Mutating a helical minibinder against VqsM

A glutamate ringed by binder arginines stood out at one end of the site on the HTH-type transcriptional regulator VqsM from Microcystis. From there, the third helix of the 90-residue binder ran across a hydrophobic patch to a cluster of charged residues, with the other helices touching the margins. All structures and outcomes here were computed, and none was measured.

Target sequence: MITPLLPNGYPDINLAKEITGMSVRTLQRRLGEEGLTYTQVVEKIRFEQAVLWLQEPQIKLIDIAMELGYSDTAHFTRAFKRWTGLSPRDFRRQKLANYQ

Starting binder: SEAEEAAREYYRALREGFRLALRLLENPEDREAREALRRVLEILQRLAIEAPRGVRDPEFRREIRQARMRFNIALVLARIEIRRAERERQ

Each trial mutated the template, meaning the best binder design up to that point.

1. L25K, I73V and A74D were made together. Binder L25 had rested on target T20 and M22, I73 on target L15, A16 and I19, and A74 had grazed I19. Predicted binding was severely impaired. The binder could not be placed reliably, so there were no new contacts to read. Adding charges beside a hydrophobic patch while trimming a side chain within it was a plausible cause.

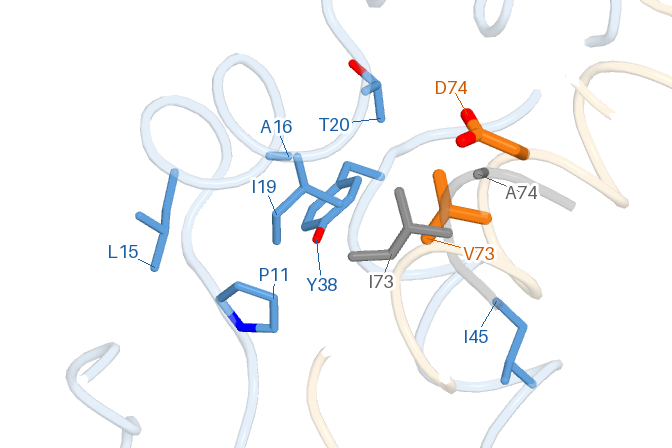
I73V and A74D near target L15, A16, I19 and T20, with old side chains gray, new ones orange and target residues blue. Only one of the repeated predictions is pictured each time, with dashes for its possible hydrogen bonds; only those that persist from model to model count as bonds in the text.

2. V76R and R83Y changed a helix 3 valine lying on target V41 and I45 and an arginine paired with target E34. The double mutant was predicted to perform on a par with the template and was not kept. R76 packed against target V41 and K44 and bridged to E48, while Y83 only brushed E34. The new salt bridge may have offset both the lost one and the repulsion from K44.

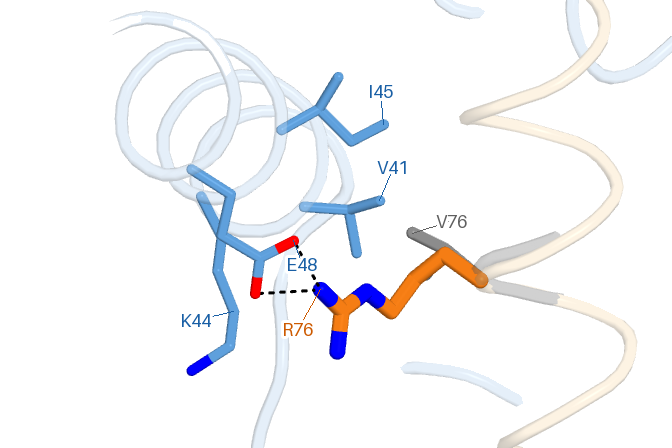
V76R beside target V41, K44, I45 and E48.

3. N72W replaced a helix 3 asparagine that sat against target I45. It was likely a setback. The tryptophan touched target I45 and Q49, and contacts appeared elsewhere, but binder I73 lost target L15. The bulky ring may have disturbed the seating of its neighbour.

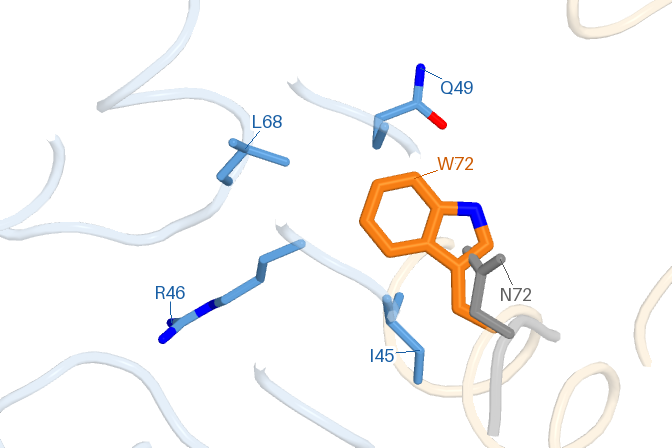
N72W with target I45, R46, Q49 and L68.

4. R70M removed a helix 3 arginine that formed a salt bridge with target E18 and leaned on I19. Predicted affinity went down. Methionine packed against target P11 and I19, while binder I73 moved from target L15, A16 and I19 to P11, Y38 and I45. Either the lost charge pair or this repacking could have been the cost in this template.

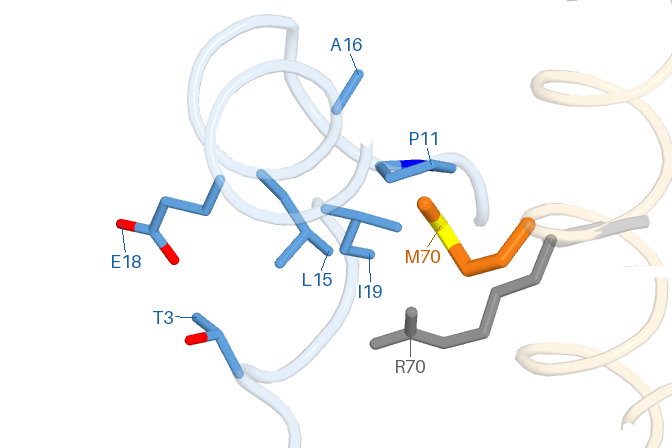
R70M among target P11, L15, E18 and I19.

5. R83E reversed the charge of the arginine paired with target E34, late in helix 3. Modelled binding was impaired. E83 lay close to that same glutamate, and binder M69 lost target I45. Turning an attraction into a repulsion was the simplest explanation.

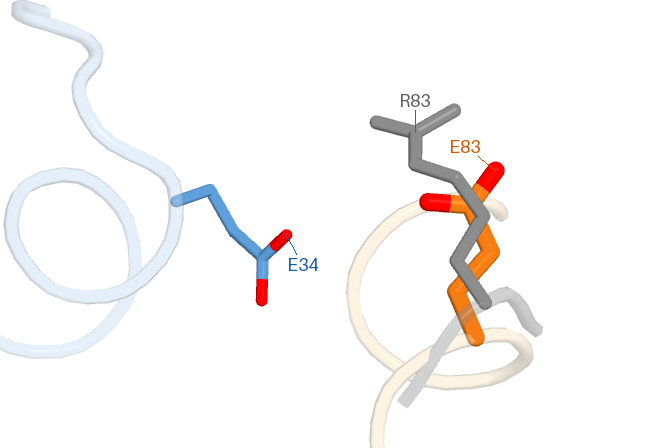
R83E opposite target E34.

6. Y10N, R83Q and R84Q came as a set. Binder Y10, in helix 1, had no consistent target contact; R83 paired with target E34, and R84 with target E33 while lying against R30. This form was predicted to perform far worse than the template. Neither N10 nor Q83 engaged the target, and Q84 made a hydrogen bond to E34. Losing the salt bridges probably hurt, though Y10N might also have affected the binder's own fold.

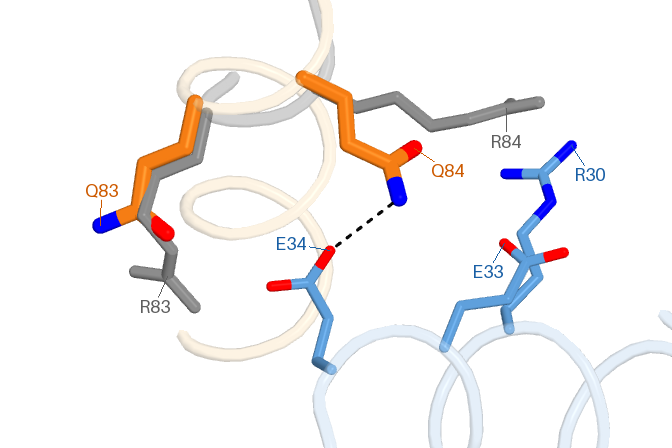
R83Q and R84Q with target R30, E33 and E34.

7. P52I and V76T altered a helix 2 proline with no lasting target contact and the valine on target V41 and I45. The pair was likely an improvement, and this design became the template. I52 reached target W53, I59 and E67, T76 kept V41, and binder M69 picked up the target's Y10. New hydrophobic packing from helix 2 seemed a reasonable explanation, although neither mutation was tested alone.

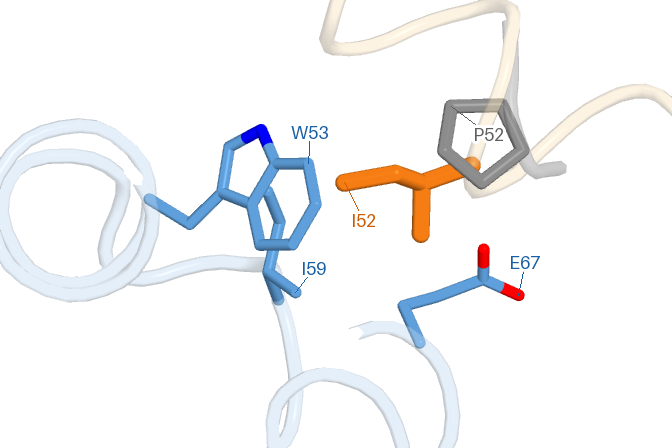
P52I with target W53, I59 and E67.

8. F18V, R53E and N72V involved all three helices. Binder F18 had lain on target I19, R53 on target Q58 and I59 with a hydrogen bond to Q58, and N72 on target I45. Computed affinity dropped sharply. V18 and E53 both lost touch with the target, whereas V72 still met I45. That pointed toward the first two mutations, without separating their effects or clearing the third.

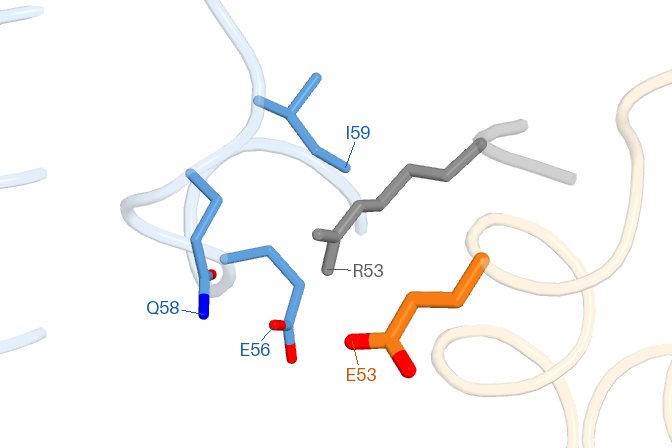
R53E near target E56, Q58 and I59.

9. A74E and I80A changed the alanine grazing target I19 and a helix 3 isoleucine resting on target E34. Binding was predicted to be greatly impaired. E74 only skimmed target T20, and A80 still touched E34. Binder L25 lost target T20, I73 lost target L15, and R65 lost its salt bridge to target E67. A carboxylate beside the hydrophobic patch, less bulk at position 80, or both may have unsettled the helix.

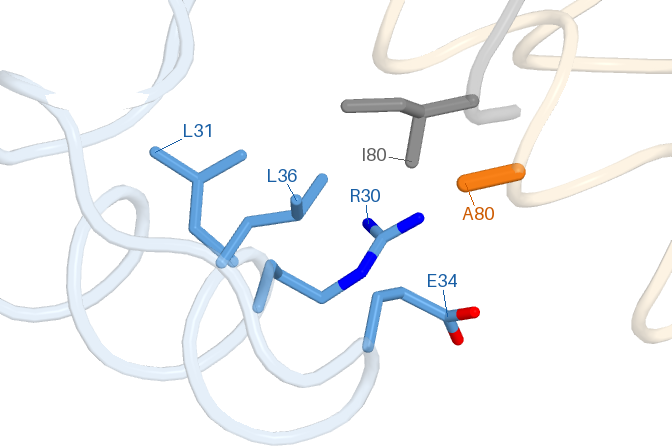
I80A with target R30, L31, E34 and L36.

10. E81W replaced the helix 3 glutamate that paired with target R30. In the prediction, this form performed about as well as the template, which stayed unchanged. The ring spread over target M22, R30 and L31, and binder R84 took over the E34 salt bridge from R83. However, binder L25 and L77 lost target T20 and L27, respectively. The added packing apparently just balanced those losses and the missing bridge to R30.

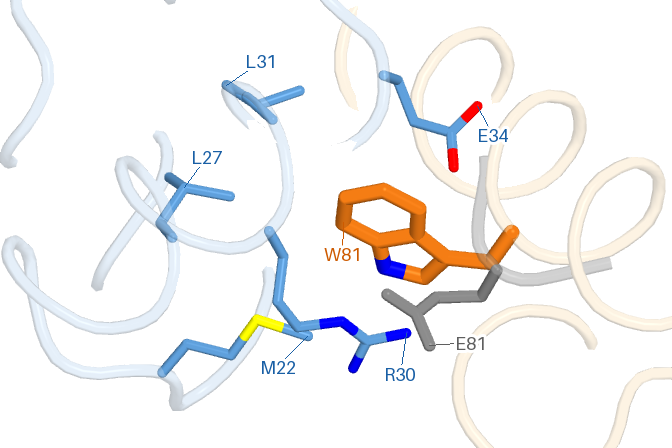
E81W among target M22, L27, R30 and L31.

11. R61E, R70A and R84H replaced arginines along helix 3. In this template R61 paired with target E67, R70 lay on target L15 and I19, and R84 paired with target E33, close to the target's R29 and R30. The combination was likely a major setback. No dependable model of the complex emerged. Placing an acid near E67 while stripping contacts farther along the helix could account for that, but the blame could not be divided.

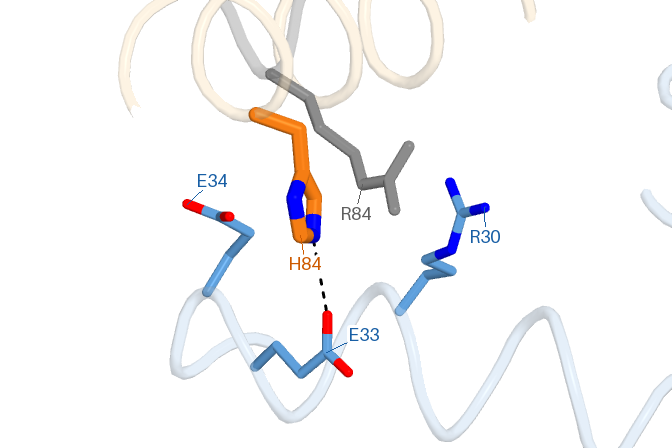
R84H near target R30, E33 and E34.

12. I80K put a lysine in place of the isoleucine against target E34. Expected affinity fell steeply. K80 hydrogen-bonded to the backbone of target R30, and the binder shifted, with its R65 trading the salt bridge to target E67 for contacts with target M66 and G69. Despite the acids nearby, the lysine found no salt bridge. Together with trial 9, this suggested that position 80 needed nonpolar bulk.

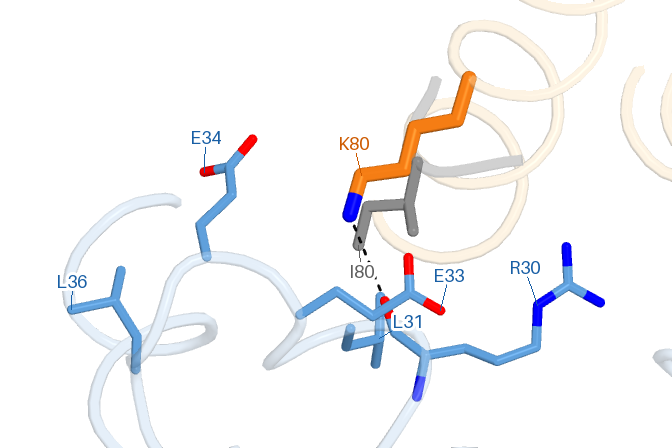
I80K with target R30, L31, E33 and E34.

13. R61L and T76V removed an arginine paired with target E67 and reverted the threonine on target V41. Predicted binding was impaired. L61 made no steady contact, V76 regained target I45, and binder I52 slipped off target I59. Since valine simply recovered its earlier packing, the lost salt bridge was the likelier cause, though a preference for a polar residue at 76 remained possible.

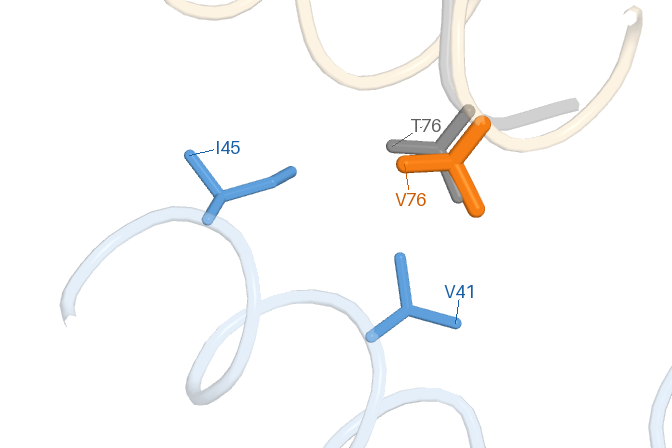
T76V beside target V41 and I45.

14. A74L enlarged the helix 3 alanine that just reached target I19. This form was predicted to outperform the template and replaced it. Leucine touched target I19 and T20 only lightly, and binder I49 gained target W53. Extra nonpolar cover at the edge of the patch may have helped, but such light contacts did not fully explain the gain.

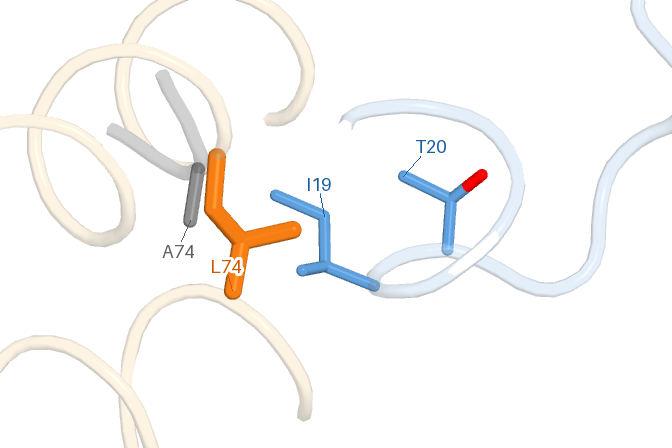
A74L next to target I19 and T20.

15. L25M, L74I and E81V were combined. Binder L25 had packed against target T20, L74 had brushed target I19 and T20, and E81 had paired with target R30. The set was likely a large step backward. M25 only grazed target M22, V81 hardly reached R30, and I74 kept the same light contacts. Helix 2 also lost packing against target W53, I59 and E67. Unlike tryptophan in trial 10, valine offered little in return for the R30 salt bridge, which may have been part of the cost.

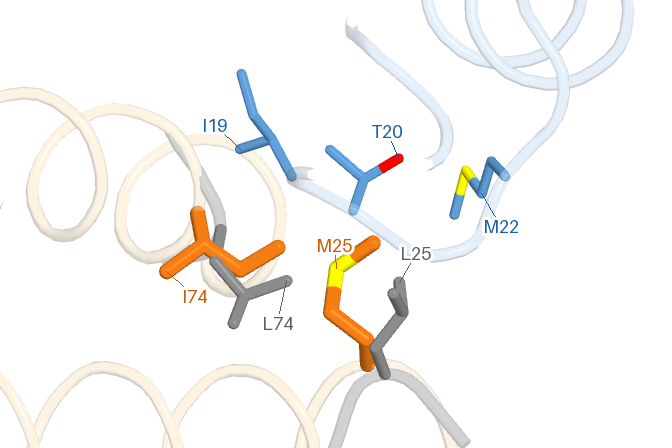
L74I and L25M with target I19, T20 and M22.

16. L77F changed the helix 3 leucine seated on target L27 and L31. Predicted affinity went up, and the mutation was carried forward. Phenylalanine kept both contacts and extended to target T20. Binder I80 gained target R30 and binder R53 gained target E56, although binder I49 let go of W53. The larger, flat side chain probably filled this hydrophobic hollow more completely.

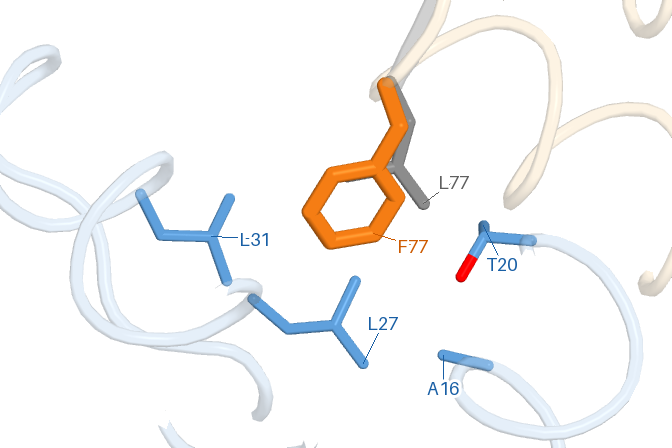
L77F among target A16, T20, L27 and L31.

17. I52F, R70M and T76S were made together. Binder I52 had lain on target W53, I59 and E67, R70 on target I19, and T76 on target V41. Modelled binding was improved, and all three were kept. F52 added target D63 to the isoleucine's contacts, M70 covered target L15 and I19, S76 skimmed target V41 and I45, and binder F77 gained target Y38. R70M alone had scored worse in trial 4, but here the arginine had no E18 salt bridge left to lose. That may have made methionine acceptable, or the other mutations may have outweighed its cost.

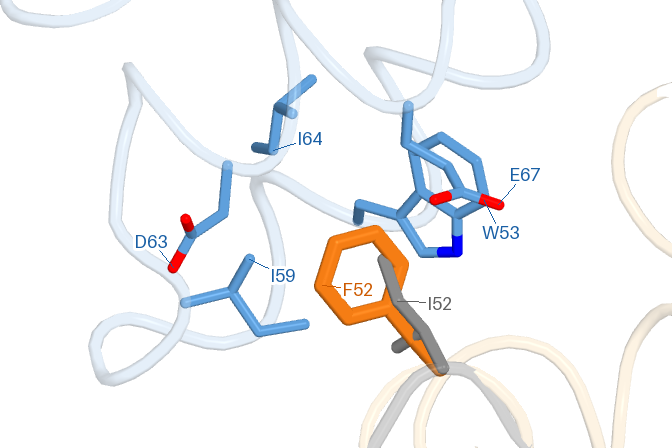
I52F with target W53, I59, D63 and E67.

The best design came from trial 17 and carried P52F, R70M, A74L, V76S and L77F. It ranked far above the start, and its interface was predicted with confidence.

Final binder: SEAEEAAREYYRALREGFRLALRLLENPEDREAREALRRVLEILQRLAIEAFRGVRDPEFRREIRQARMMFNILLSFARIEIRRAERERQ

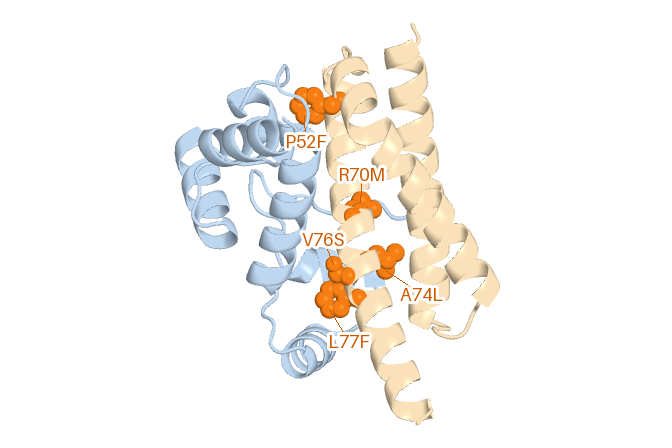
The final complex, with the target pale blue, the binder pale orange and the side chains that differ from the start as orange spheres.

Overall, the predictions favored a hydrophobic middle with complementary charges at both ends. In the middle, binder F18, L25, M69, M70 and I73 covered the target surface around P11, A16, I19 and T20. The best-supported gains, each tested alone, were leucine at 74 and phenylalanine at 77, the latter over target L27 and L31. A large hydrophobic residue at 52, against target W53 and I59, featured in both of the other gains. Position 76 accommodated small polar side chains, while position 80 fared best with its isoleucine.

At the ends, the favored designs kept binder R61, R65 and R68 around target E67, R53 near target E56, and R83, R84 and R87 facing target E33 and E34. Position 81 did about equally well pairing with target R30 as a glutamate or covering it as a tryptophan. The predictions argued against glutamate at 83, lysine at 80 and tryptophan at 72. Less directly, because the evidence came from combined mutations, they also argued against charges at 25 or 74, shrinking F18, and removing the arginines that faced the target's acids at either end.